Side-chain replacements in a minibinder against a Roadblock/LC7 protein

The target is a Roadblock/LC7 domain-containing protein from Candidatus Nitrosotenuis sp.

Target sequence: MSSIEMMCNTERLQKMMATAGIELFGIINKNGRILDAWSRKDLRISKEKKEILFMQIALQSSMQRDFDEDLGTVSFCMIKREKLRFIYRPIGLGNTALVVTNKNNDKNDFRLIDDLCKIYSSEMQGEDC

Starting binder sequence: MVDVDKLETSEEVLDFAEEAESLSIEEVKEVIKSILKSEKSSSKKLQALYYFLRAVLIVKEDPDDSEEAREDKEYQRRVARLALRSAL

This is the structural model for those sequences.
Amino acid sequence: MSSIEMMCNTERLQKMMATAGIELFGIINKNGRILDAWSRKDLRISKEKKEILFMQIALQSSMQRDFDEDLGTVSFCMIKREKLRFIYRPIGLGNTALVVTNKNNDKNDFRLIDDLCKIYSSEMQGEDC
Amino acid sequence: MVDVDKLETSEEVLDFAEEAESLSIEEVKEVIKSILKSEKSSSKKLQALYYFLRAVLIVKEDPDDSEEAREDKEYQRRVARLALRSAL
Repeated sequence: MSSIEMMCNTERLQKMMATAGIELFGIINKNGRILDAWSRKDLRISKEKKEILFMQIALQSSMQRDFDEDLGTVSFCMIKREKLRFIYRPIGLGNTALVVTNKNNDKNDFRLIDDLCKIYSSEMQGEDC
Repeated sequence: MVDVDKLETSEEVLDFAEEAESLSIEEVKEVIKSILKSEKSSSKKLQALYYFLRAVLIVKEDPDDSEEAREDKEYQRRVARLALRSAL
């Protein structure tokens, strides 16, 4: 049992991602830079297009914060593409958590990103999620 | 103040975007309002400019002036310019 306490949160994240069929989990700062990322499958786009995509996600999160006082905070956003779903949520410090999956079942999107953010947050003692 | 309806070519949009990097927060906000009121507001060029200007505001409105923040803002500015060129 003591060896379980020594399992790093990276291993927990990777196990969760494999079980849930998640291709990418990442933390994007307010300027679109990736702070941390775990990937089972690389996005098949150029480095430049990845930078643009992640900045656009960060920008969308920032723009939605304009309405938080009136409408409450965003629990998650989802972009459903032909073969991928991008699930993201604004988190503290202007950061955005991002999940990419190839699964079509979207009934658990809130729980999925919420669970990953909790695992990530326990590694960082709750500061980012 | 620039007339966004006179920005017809990709080069004109890029020239204005470069100038916009030096505008005040209030001036950038006025340009954004002008884009939203334009009959051309759904055009690809003005949409690309709109998102570029929103990215400019994020950097201008951030009071953090530490060296780490400066480097991070420079990263954002580079990627935002790349996104604009790619969309045009």

All structures and binding effects here are computed predictions, so experimental measurements could differ.

1. R54→Y, in helix 3 of the binder, ranks better than the starting design. The arginine lies against target M63 and forms a salt bridge with target D66. The tyrosine keeps the M63 contact, hydrogen-bonds to D66, and reaches target S62, both touching it and hydrogen-bonding to its backbone. Binder A55 also comes into contact with target L59. A ring tipped with a hydroxyl probably suits this partly nonpolar, partly polar stretch of target helix. The variant becomes the baseline, the design on which subsequent replacements are made and against which they are judged.

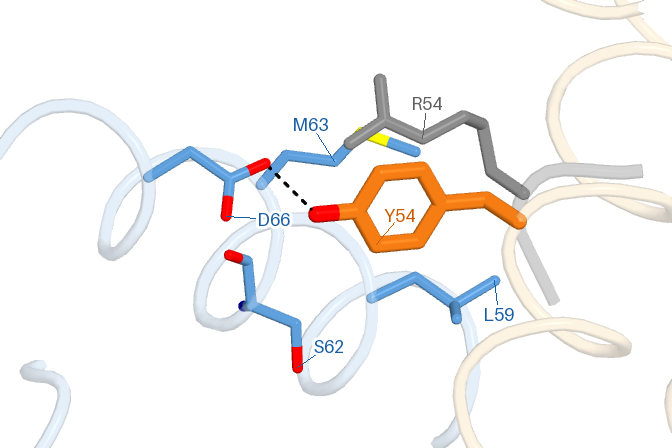
R54→Y near target L59, S62, M63 and D66, with the old side chain in gray, the new one in orange and target residues in blue. In every panel, a dashed line is a polar contact in that particular model; some don't hold up in repeat predictions, and the text doesn't count them.

2. With Y75→W, in binder helix 4, computed binding goes down. The tyrosine rests against target R33 and E51, and the tryptophan retains these contacts while adding target G32. The contacts alone do not explain the decline, though the larger ring may fit the site less comfortably.

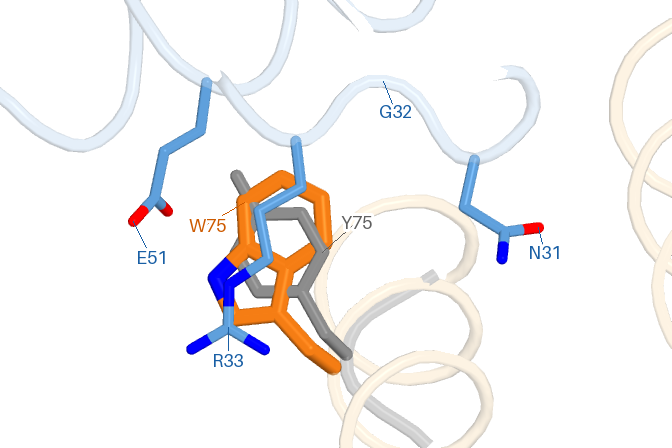
Y75→W beside target N31, G32, R33 and E51.

3. L82→V, further along binder helix 4, scores below the baseline. Both side chains meet E48 and I52 on the target helix. Valine is shorter and less favorable in a helix, so it may cover this patch less fully or support the binder's fold less well.

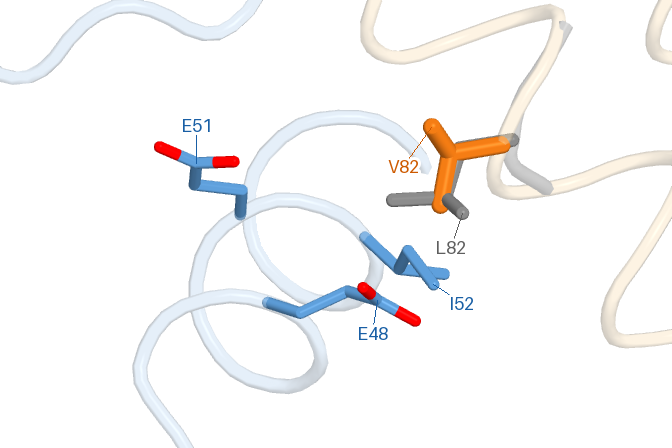
L82→V with target E48, E51 and I52.

4. I58→F, in binder helix 3, ranks far worse. The isoleucine sits against K30 in the target loop, whereas the variant cannot be placed reliably on the target. One possibility is that the space has too little room for a rigid aromatic ring.

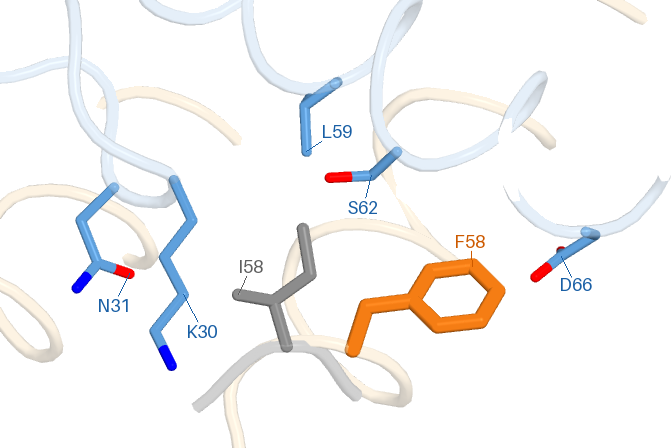
I58→F overlaid on the baseline pose, with target K30, N31, L59, S62 and D66.

5. L82→N lowers computed binding. Where leucine lies against target E48 and I52, asparagine only grazes them. Together with the valine result, this suggests that the position needs a side chain that is both nonpolar and long enough to cover I52.

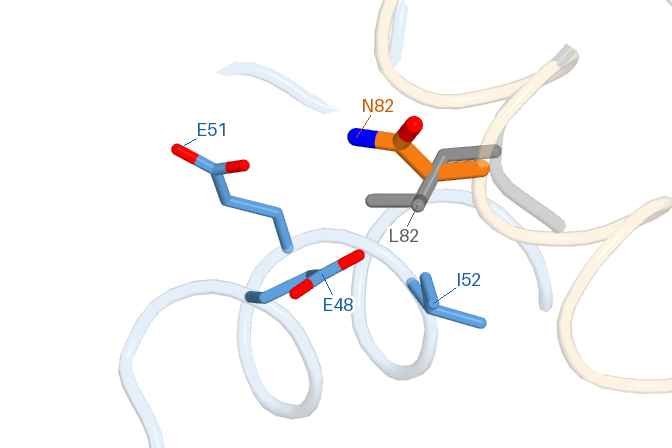
L82→N beside target E48, E51 and I52.

6. Y51→S, in binder helix 3, scores far below the baseline. The tyrosine contacts target M63, and with serine the prediction yields no dependable arrangement of the complex. Removing the ring probably takes away a broad surface that suits the flexible, nonpolar methionine.

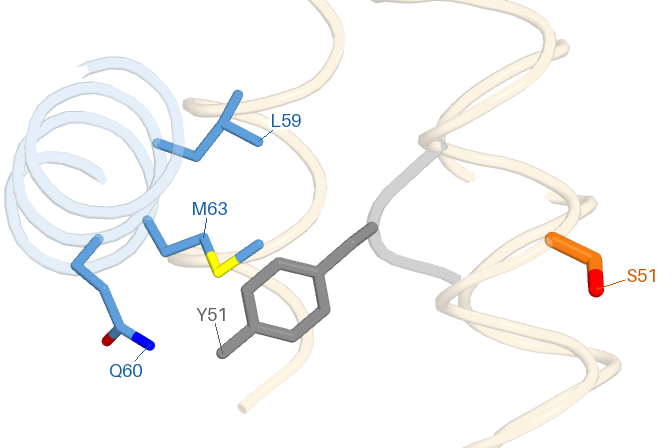
Y51→S overlaid on the baseline pose, with target L59, Q60 and M63.

7. I58→K ranks worse than the baseline. The lysine trades isoleucine's contact with target K30 for a hydrogen bond to target S62 and a salt bridge with target D66. Binder D62 also stops packing against K30. The new polar interactions apparently fail to make up for the lost fit against the loop, perhaps because water competes for the same groups.

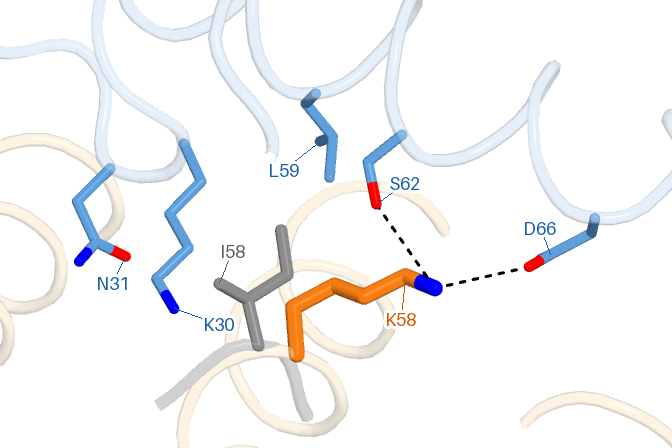
I58→K among target K30, N31, L59, S62 and D66.

8. S86→T, near the end of binder helix 4, leaves computed binding essentially unchanged. Serine only brushes target I52, while threonine, with its extra methyl group, makes fuller contact. This addition at the edge of the interface seems too small to matter, and the baseline keeps S86.

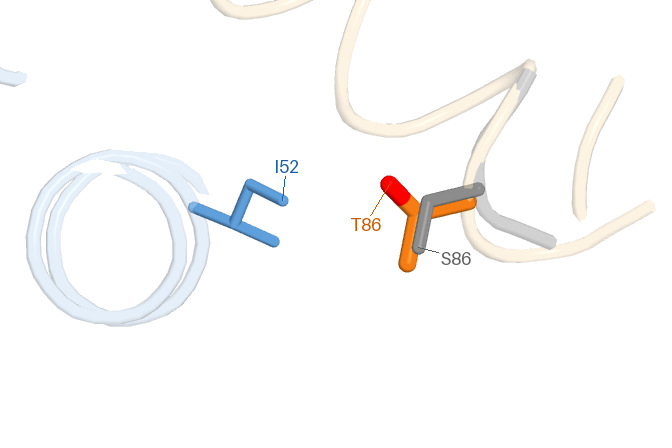
S86→T next to target I52.

9. After Y75→K, computed binding goes down sharply. The tyrosine lies against target R33 and E51, but the lysine variant has no well-defined position on the target. Lysine lacks the flat ring and would bring a positive charge near R33, either of which could outweigh any attraction to E51.

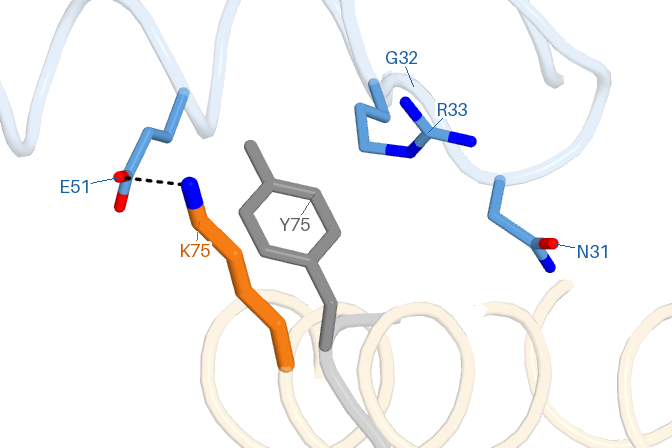
Y75→K with target N31, G32, R33 and E51.

10. R78→Y, in binder helix 4, scores below the baseline. The arginine's salt bridge with target E51 gives way to glancing contacts with target E48 and E51. Although the same replacement helps at binder position 54, the ring finds little to rest on here, and this acidic patch appears to prefer a positive charge.

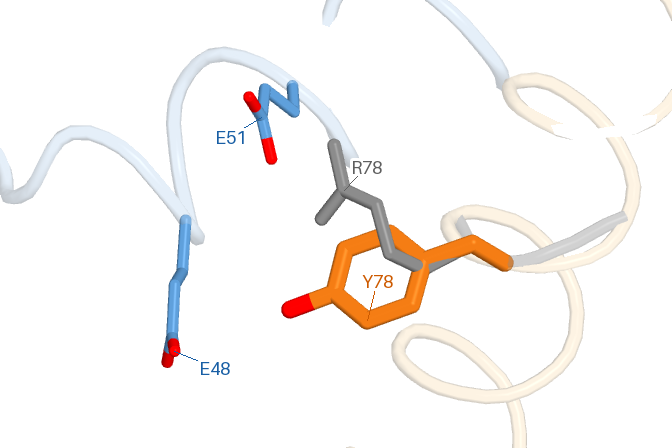
R78→Y near target E48 and E51.

11. Y51→L ranks far worse than the baseline. In place of a complex with tyrosine against target M63, the prediction gives only an uncertain placement. Since neither serine nor leucine substitutes, a hydroxyl or a nonpolar side chain alone seems insufficient, and the site probably depends on tyrosine's size and shape.

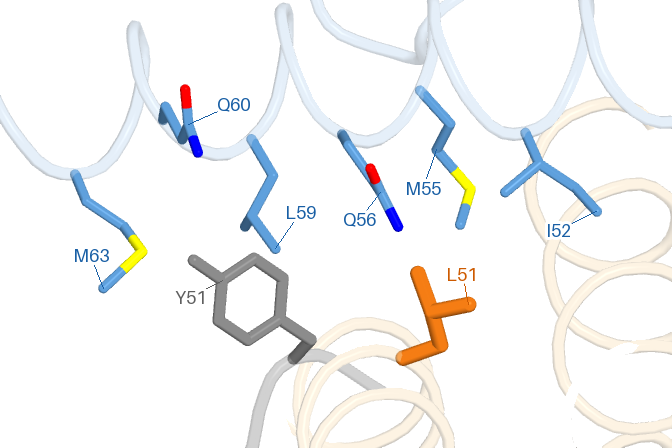
Y51→L with target I52, M55, Q56, L59, Q60 and M63.

12. K73→E, in binder helix 4, brings computed binding down steeply. Both residues make only marginal contact with target N31, so the contacts do not account for the drop. The charge reversal creates an unbroken acidic run with binder E71, D72 and E74, which might disturb the helix or its approach to the target.

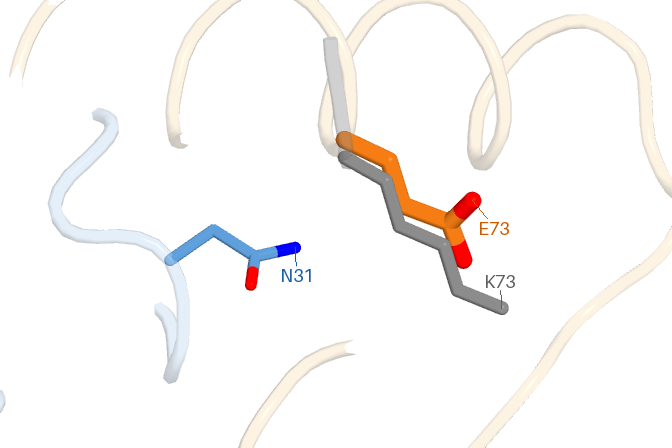
K73→E beside target N31.

13. With R78→N, the design ranks worse. The salt bridge with target E51 disappears, and the short, neutral asparagine makes no lasting contact with the target. As with tyrosine at this position, the likely cost is the loss of a positive charge that can reach E51.

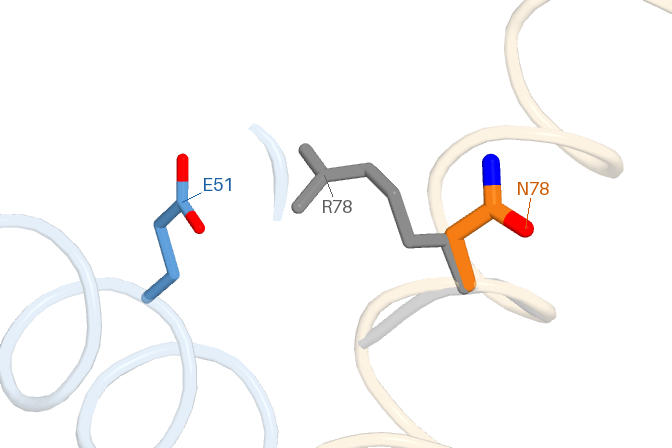
R78→N near target E51.

14. D72→R, early in binder helix 4, scores far below the baseline. The aspartate engages the target loop closely: it hydrogen-bonds to N29 and N31, nestles against N31 and forms a salt bridge with R33. No trustworthy complex emerges with arginine. A long, positive side chain would be expected to dismantle this network and repel R33.

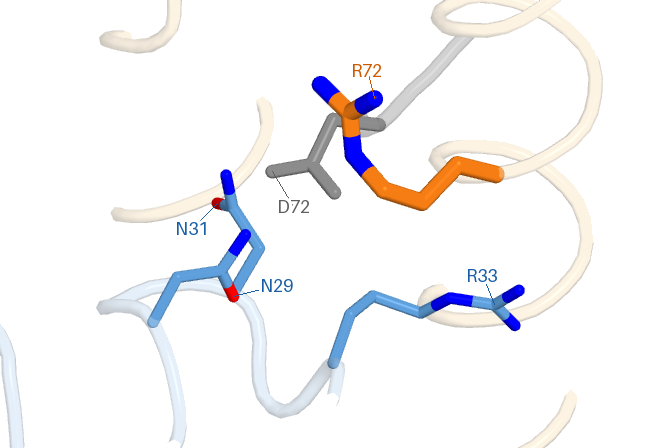
D72→R with target N29, N31 and R33.

15. With Q76→N, in binder helix 4, computed binding goes up. Asparagine preserves glutamine's contacts with target N31 and M55 and adds a hydrogen bond to N31, while binder Y75 gains contact with target G32. Shortening the side chain by a methylene group probably places the amide better against the loop. This variant, which also carries Y54, becomes the baseline.

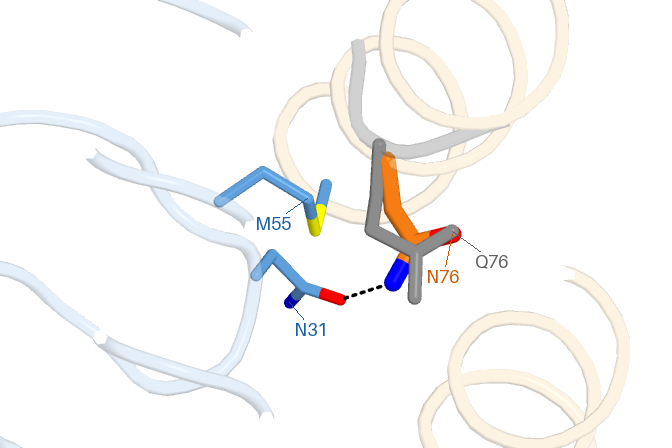
Q76→N beside target N31 and M55.

16. V79→R, in binder helix 4, ranks far worse than the new baseline. Valine contacts target E51 and M55, whereas arginine stays against E51, forms a salt bridge with it and leaves M55. Binder R78 loses its own salt bridge with E51, and binder N76 loses contact with M55. The new arginine thus appears to take over an existing charge pair at the expense of nonpolar packing.

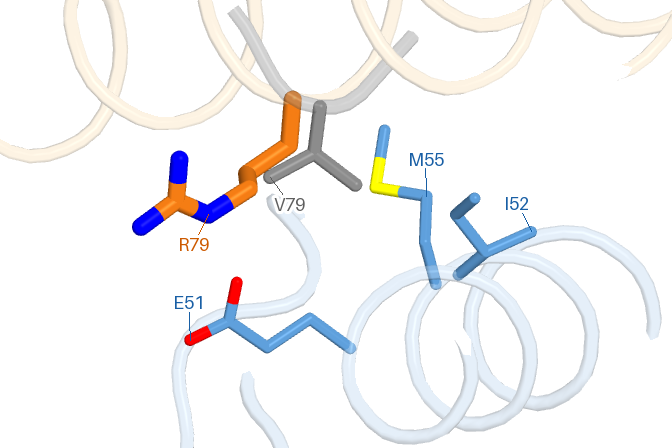
V79→R with target E51, I52 and M55.

17. E74→A, in binder helix 4, scores about level with the baseline. Neither side chain has a persistent contact with the target, which probably explains the indifference. The replacement is not carried forward.

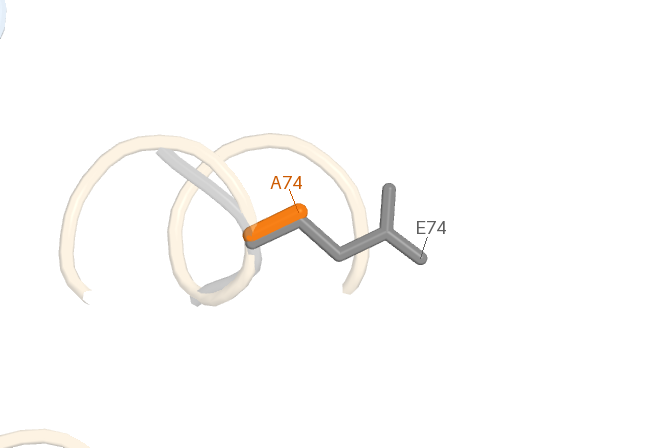
E74→A, with no target residue near enough to be drawn.

The best design overall is R54→Y/Q76→N. It ranks better than the starting binder, and its interface is predicted with confidence.

Final binder sequence: MVDVDKLETSEEVLDFAEEAESLSIEEVKEVIKSILKSEKSSSKKLQALYYFLYAVLIVKEDPDDSEEAREDKEYNRRVARLALRSAL

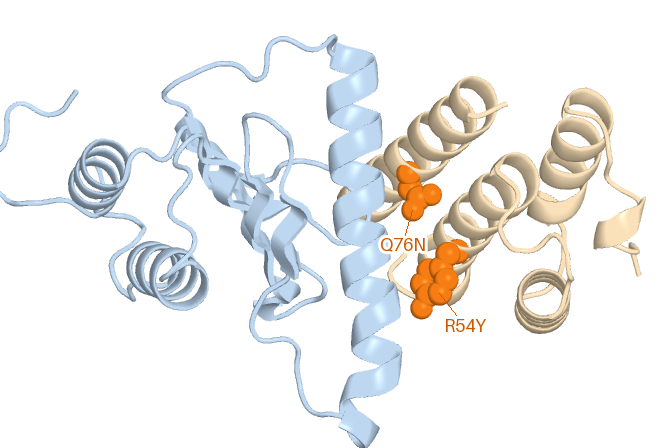
The whole final complex, with the target in pale blue, the binder in pale orange and the side chains changed by R54→Y/Q76→N as orange spheres.

The predictions favor a binder that covers the target's nonpolar helical surface and meets the adjacent loop with well-placed polar groups. On binder helix 3, they favor tyrosine at positions 51 and 54. In the final model, Y51 lies across target Q56, L59, Q60 and M63 and hydrogen-bonds to Q60, while Y54 covers target S62 and M63 and hydrogen-bonds to D66. Binder Y50 and A55 add contacts with target M63 and L59, respectively, although neither is varied in these trials.

At the target loop, the preferred binder residues are an aspartate at 72 for target N29, N31 and R33, a short amide at 76 for target N31, and a tyrosine at 75 against target G32 and R33. Target K30 is met by the branched, nonpolar I58 and the acidic D62 of the binder, the latter untested. Further along binder helix 4, the predictions favor a long, positive side chain at 78 for target E51, a compact nonpolar one at 79 for target M55, and leucine at 82, which joins binder A83 against target I52.

Computed binding is best preserved by avoiding bulkier side chains such as phenylalanine at binder position 58 or tryptophan at 75, loss of the ring at 51 or 75, shorter residues at 82, neutral ones at 78, and charge reversal at 72 or 73. A new salt bridge is not favored when it displaces existing contacts, as at 58 and 79. The replacements that raise computed binding keep their target partners and add hydrogen bonding.